# Mutating a nanobody against 7,8-dihydroneopterin aldolase

The target is 7,8-dihydroneopterin aldolase from Chloroflexota, an enzyme of folate biosynthesis.

Target sequence: MSDKIVITGLQFHMPIGVSAAEREVGQRLRVDMEVSLDLSRAGASDVLEDTVSYAELVDTVLAVAAEMQPRLVEHLAERLAEAILARFPVEQVWLRLLKTPPPLPAAIEAAGVEIVRNA

Starting nanobody: QVQLVESGGGLVQAGGSLRLSCAASRRIDGVIYGAWFRQAPGKEREFVAKINTYLDTTTYGDSVKGRFTISRDNAEYLVYLQMDSLKPEDTAVYYCAARTTRLLTNDLYAYDYWGQGTQVTVSS

The two are predicted to dock like this:
Amino acid sequence: MSDKIVITGLQFHMPIGVSAAEREVGQRLRVDMEVSLDLSRAGASDVLEDTVSYAELVDTVLAVAAEMQPRLVEHLAERLAEAILARFPVEQVWLRLLKTPPPLPAAIEAAGVEIVRNA
Amino acid sequence: QVQLVESGGGLVQAGGSLRLSCAASRRIDGVIYGAWFRQAPGKEREFVAKINTYLDTTTYGDSVKGRFTISRDNAEYLVYLQMDSLKPEDTAVYYCAARTTRLLTNDLYAYDYWGQGTQVTVSS
């Protein structure tokens, strides 16, 4: 069994999309993320240094997004996972990245990708 | 109420160097970018440089690439601007700015905090 830190429903707006018009307007995105690490030390010690700060995870997601104007949600998701694994001592990142709503004529609440990446 | 304070400005001969520093009166949480802008008399404020404080990636305005270097340390100052090979057209008031995690945009004007500016004058 693997412990994890959970972030649900992180929302932000950024330039993303295949067409220039999509990137100019920007898209609302939602990130759900779970990072896997052993939480038993922090659970016993009550010491902040024994865990990974979810505030820092959120800030890292937003900092990566601020650098990019990607065409594909797949590319953004890959860069997010890479940044999290590089900055934090975690074993695995699960993340779901969704456009909410996607720029489609159909009435869809969300569309995107879900990926898992290991250290 | 957080204030950004620039220092290191002054008068310098063409070809010379200056190093600007920007301090915050107290810690600002969630700073994505530290940045420098400048405004010459009669001109609009111009982007000079920014650094992403989480990734350490840097971006420069076209007129300063190769001559200016933005950097930060982990403790004392928000950002520095090393200005080398200075030209008379670099004469301007230089402003420090910071953008926090609350704003995600390509807009160069989306900065939450601004300094009052420091004068840099480059003589021929």

The site combines a helical face (target E56 to E67, plus R87), a strand (target L10 to M14) and the loop residue P15 that follows it. Numbering is sequential along each chain and follows no antibody scheme. All structures and binding effects described here are computed rather than measured.

The starting binder meets the helical face with I32 and Y33 of CDR1, N52, Y54, L55 and T57 of CDR2, and T101 of CDR3. Below, residues belong to the binder unless marked as the target's.

## Trial 1: N52->V and R99->Y

Q: What do N52->V in CDR2 and R99->Y in CDR3 do to the starting design?

A: They are predicted to be harmful. N52 hydrogen-bonds to target E67 and the backbone of target A63, which valine's side chain cannot do, while R99 has no consistent contact. The variant cannot be placed reliably on the target, so blaming the lost bonds is an inference.

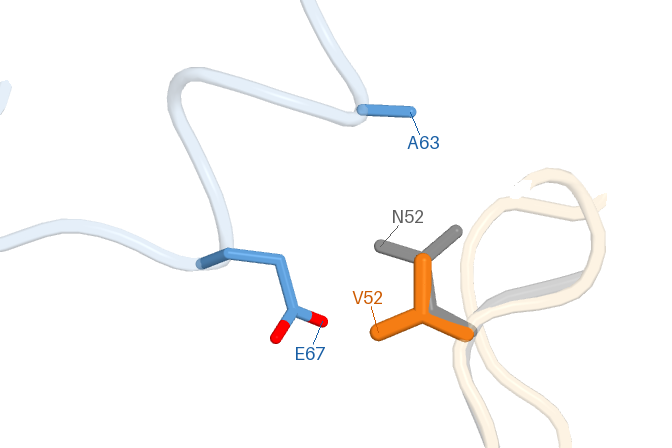
N52->V laid onto the earlier pose near target A63 and E67, with the old side chain gray, the new one orange and target residues blue. Here and below, any dashes link polar atoms that lie close in one sampled model; the text counts only contacts that most of the models share.

## Trial 2: Y54->N, L55->Y and T57->N

Q: How does CDR2 respond to Y54->N, L55->Y and T57->N?

A: The combination is computed to be unfavorable. Y54 lies against target D59, A63 and R87, hydrogen-bonding to that aspartate. L55 touches target V64 and E67, and T57 hydrogen-bonds to that glutamate. No dependable pose emerges, though losing the broad ring at 54 plausibly contributes.

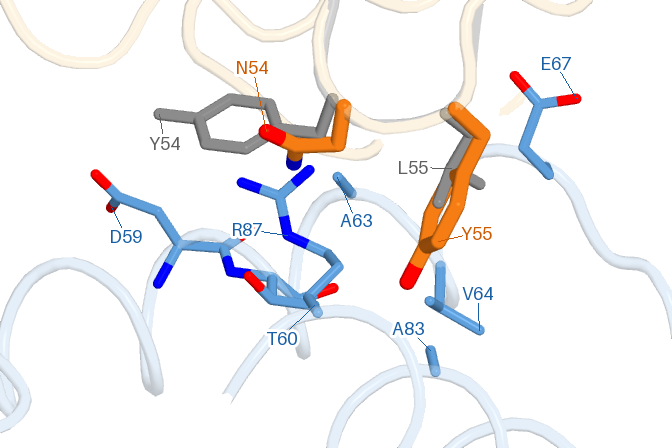
Y54->N and L55->Y laid onto the earlier pose near target D59, V64, E67 and R87.

## Trial 3: N52->Y and T101->H

Q: What happens when N52->Y and T101->H add rings to CDR2 and CDR3?

A: This pair is predicted to be harmful, so the starting design stays. Tyrosine may be too long to reproduce the hydrogen bonds of N52, and histidine may fit poorly where T101 meets target D59 and L62. The new contacts are uncertain.

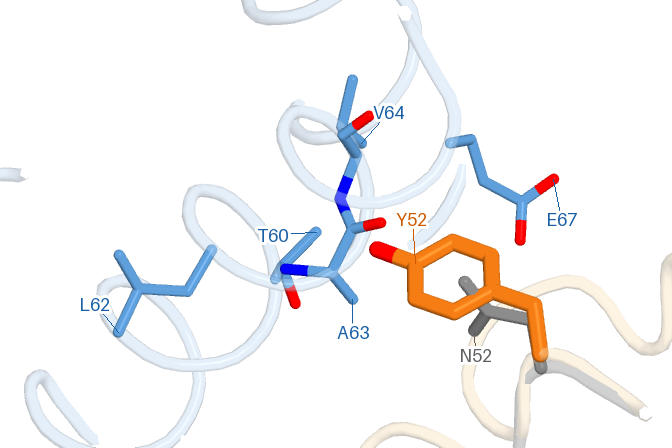
N52->Y laid onto the earlier pose near target A63, V64 and E67.

## Trial 4: G30->R and T101->I

Q: How do G30->R in CDR1 and T101->I in CDR3 fare?

A: They are predicted to be helpful, and both are carried forward. G30 only grazes target D59, whereas R30 forms a salt bridge with it. I101 keeps threonine's contacts with target D59 and L62 but offers more nonpolar surface. Charge pairing, better packing or both could explain the gain.

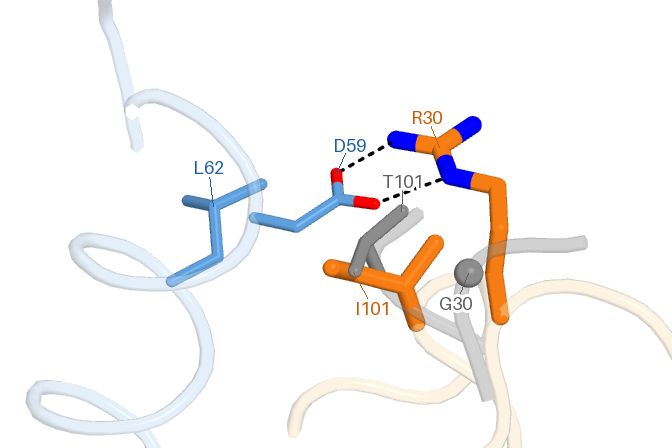
T101->I and G30->R with target D59 and L62.

## Trial 5: T105->L and N106->S

Q: What follows from T105->L and N106->S, further along CDR3?

A: The pair is computed to be favorable and joins the best design so far. T105 has no lasting contact, but L105 rests against target F12, M14 and A65, a nonpolar patch suited to leucine. S106 only brushes target P15, where N106 packs.

The backbones of L105 and L103 now hydrogen-bond to that of target H13, while L103 reaches target L62 and L104 touches target H13. The loop appears to settle along the strand, though neither mutation is tested alone.

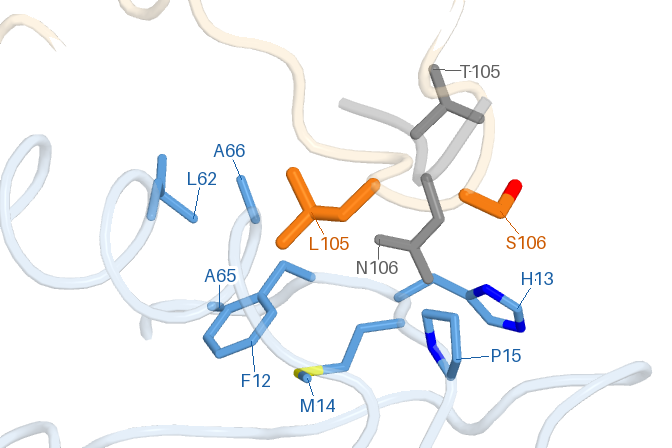
T105->L and N106->S with target F12, H13, M14, P15 and A65.

## Trial 6: R30->H and L105->Y

Q: What is the effect of R30->H in CDR1 with L105->Y in CDR3?

A: It is predicted to be very harmful. Histidine is shorter than arginine and mostly neutral, so the salt bridge to target D59 is probably lost. Tyrosine may also crowd the patch around target F12 and M14. There is no trustworthy pose to confirm either idea.

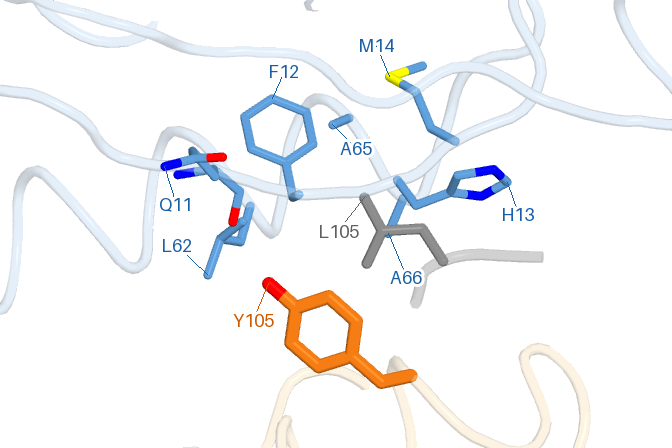
L105->Y laid onto the earlier pose near target F12, M14 and A65.

## Trial 7: Y54->E and L104->N

Q: How does the design take Y54->E in CDR2 and L104->N in CDR3?

A: The result is computed to be strongly unfavorable. Glutamate removes the ring lying on the helical face and would put a negative charge beside target D59. Asparagine offers target H13 less nonpolar surface than L104 does. With the variant's placement unresolved, both explanations are tentative.

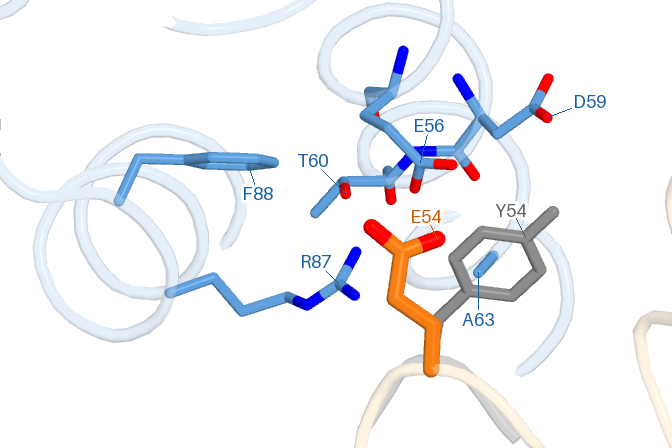
Y54->E laid onto the earlier pose near target D59, A63 and R87.

## Trial 8: Y33->Q and L105->N

Q: What if Y33->Q and L105->N put amides into CDR1 and CDR3?

A: Together they are predicted to be very harmful. Y33 both lies against target E67 and hydrogen-bonds to it, and glutamine lacks its flat ring. Asparagine is near leucine's size but seems too polar for target F12, M14 and A65. The modelled complex is too uncertain to show what replaces those contacts.

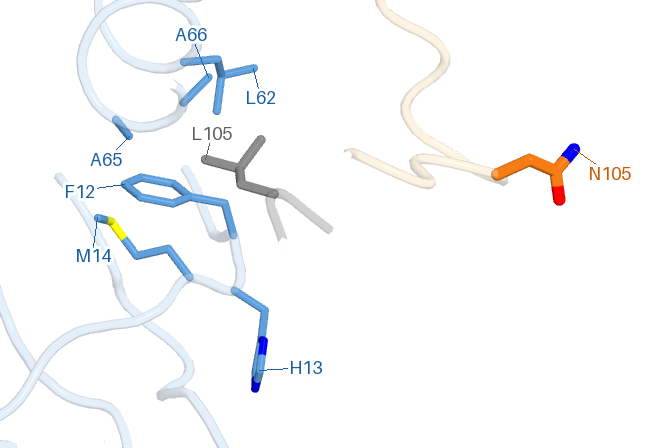
L105->N laid onto the earlier pose near target F12, M14 and A65.

## Trial 9: Y33->R and L105->H

Q: What do Y33->R and L105->H do at the same positions?

A: They are computed to be highly unfavorable. Arginine could in principle pair with target E67, so suspicion falls more on the polar histidine entering leucine's nonpolar patch. That is a guess, since no reliable pose is found.

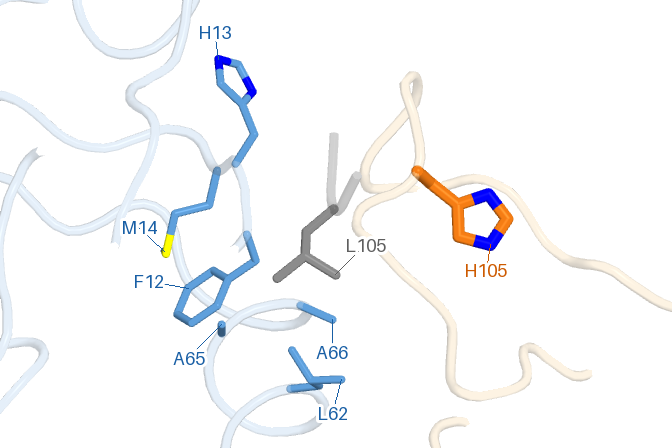
L105->H with target F12, M14 and A65.

## Trial 10: L55->Y and L108->V

Q: How do L55->Y in CDR2 and L108->V in CDR3 compare with the best design so far?

A: These mutations are predicted to be very harmful. L55 sits against target V64, whereas L108 merely skims target A66 and Q69. The new arrangement is unclear, but both variants carrying L55->Y lose ground, hinting that there is little room for the ring.

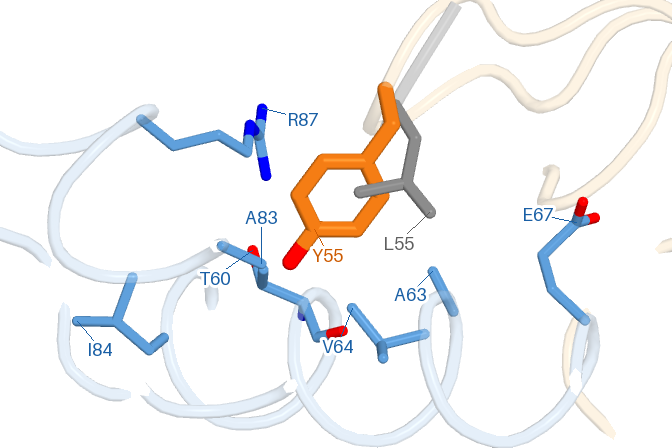
L55->Y laid onto the earlier pose near target V64, E67 and R87.

## Trial 11: R30->E and L104->W

Q: What comes of reversing a charge with R30->E while adding bulk with L104->W?

A: The change is computed to be strongly unfavorable. Glutamate would repel target D59, arginine's salt-bridge partner, and tryptophan may not fit where L104 meets target H13. The variant has no well-defined pose, and the two effects cannot be separated.

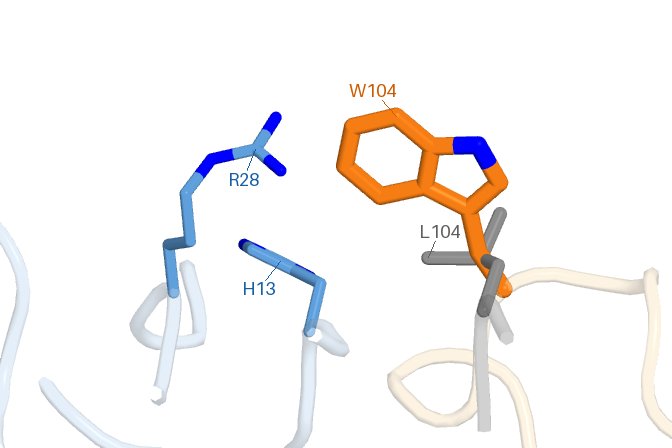
L104->W with target H13 and R28.

## Trial 12: Y54->W and L105->Y

Q: How do the larger side chains of Y54->W and L105->Y perform?

A: They are predicted to be very harmful. Tryptophan lacks tyrosine's hydroxyl and may lose the hydrogen bond to target D59. L105->Y again accompanies a large setback, consistent with crowding near target M14, although the variant's own contacts cannot be established.

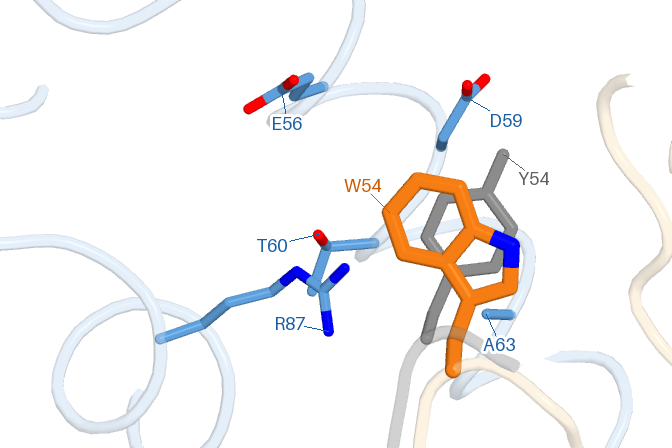
Y54->W with target D59, A63 and R87.

## Trial 13: L103->I and L108->Y

Q: What do L103->I and L108->Y change in CDR3?

A: They are predicted to be harmless, with about the same result as the best design so far, and are not kept. I103 retains the backbone bond to target H13 and touches target F12 in place of target L62. Y108 makes no steady contact, but L108 has little to lose. The exchange appears roughly even.

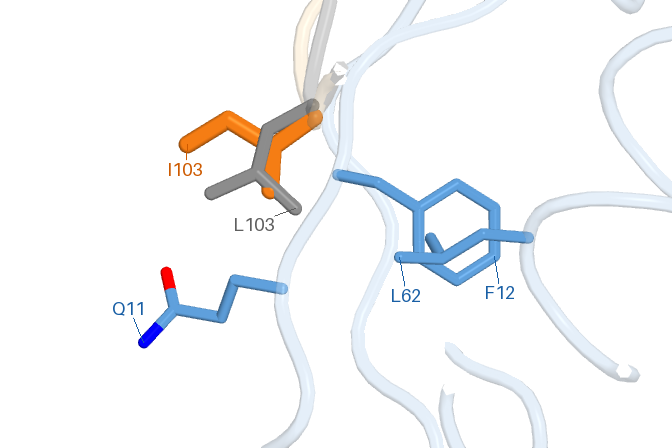
L103->I with target Q11, F12 and L62.

## Trial 14: Y33->R, I101->V and L103->Y

Q: What results from Y33->R in CDR1 with I101->V and L103->Y in CDR3?

A: The set is computed to be unfavorable. R33 hydrogen-bonds to the backbone of target A66, and both R33 and K50 form salt bridges with target E67, but T57 loses its bond to that glutamate. The shorter V101 keeps target D59 and no longer reaches target L62. Y103 adds target L10 to leucine's contacts, and L105 gains target A66. The losses may outweigh these gains, so new salt bridges do not guarantee improvement.

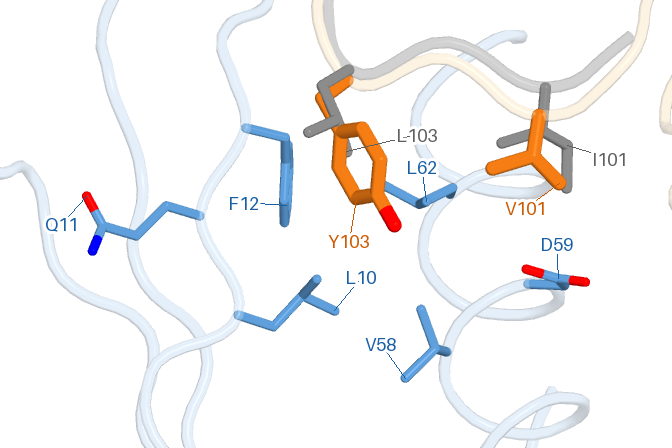
L103->Y and I101->V with target L10, F12, D59 and L62.

## Trial 15: I32->M, R99->I and L103->Y

Q: What results from I32->M in CDR1 with R99->I and L103->Y in CDR3?

A: The set is predicted to be very helpful and is kept. I32 touches target A63, and the longer M32 extends to target A66 as well, as Y33 and L108 now do. Y103 preserves the backbone bond to target H13 and spreads across target L10, F12 and L62.

Broader nonpolar packing is a plausible cause, but no mutation is isolated, and L103->Y also appears in the unfavorable trial 14. Neither R99 nor I99 has a steady target contact, so contacts cannot explain any contribution there.

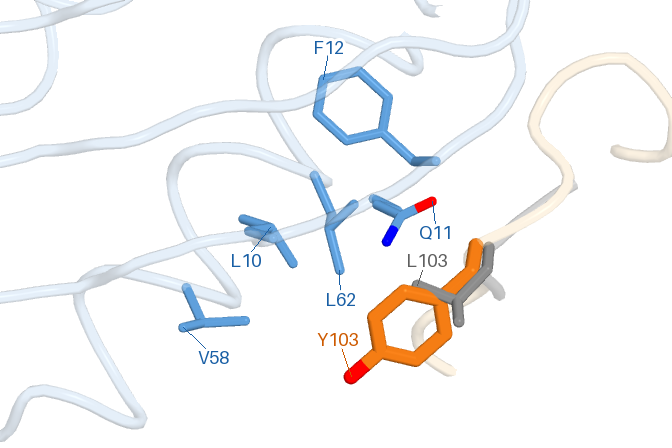
L103->Y with target L10, F12 and L62.

## What this target wants from a binder

The overall best design comes from trial 15 and is computed to be far more favorable than the start. It carries G30->R, I32->M, R99->I, T101->I, L103->Y, T105->L and N106->S.

Final sequence: QVQLVESGGGLVQAGGSLRLSCAASRRIDRVMYGAWFRQAPGKEREFVAKINTYLDTTTYGDSVKGRFTISRDNAEYLVYLQMDSLKPEDTAVYYCAAITIRYLLSDLYAYDYWGQGTQVTVSS

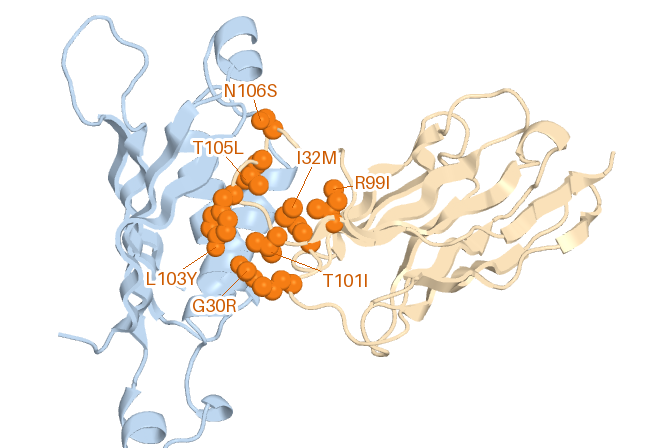
The whole final complex, with the target pale blue, the binder pale orange and side chains that differ from the start as orange spheres.

Along the helix, the predictions favor partners for the acidic residues: a positive R30 and a hydrogen-bonding aromatic Y54 for target D59, and Y33, N52 and T57 as hydrogen-bond donors for target E67. Nonpolar M32, L55 and I101 cover the surface between them.

At the strand, they favor a CDR3 whose backbone pairs with target H13, with leucine at 104 and 105 and, in the best combination, tyrosine at 103 spanning strand and helix.

They disfavor designs with polar or aromatic replacements for L105, acidic residues at 30 or 54, tryptophan at 54, tyrosine at 55, or the tested replacements of Y33 and N52. Because every trial changes several residues, each single-position preference remains an inference.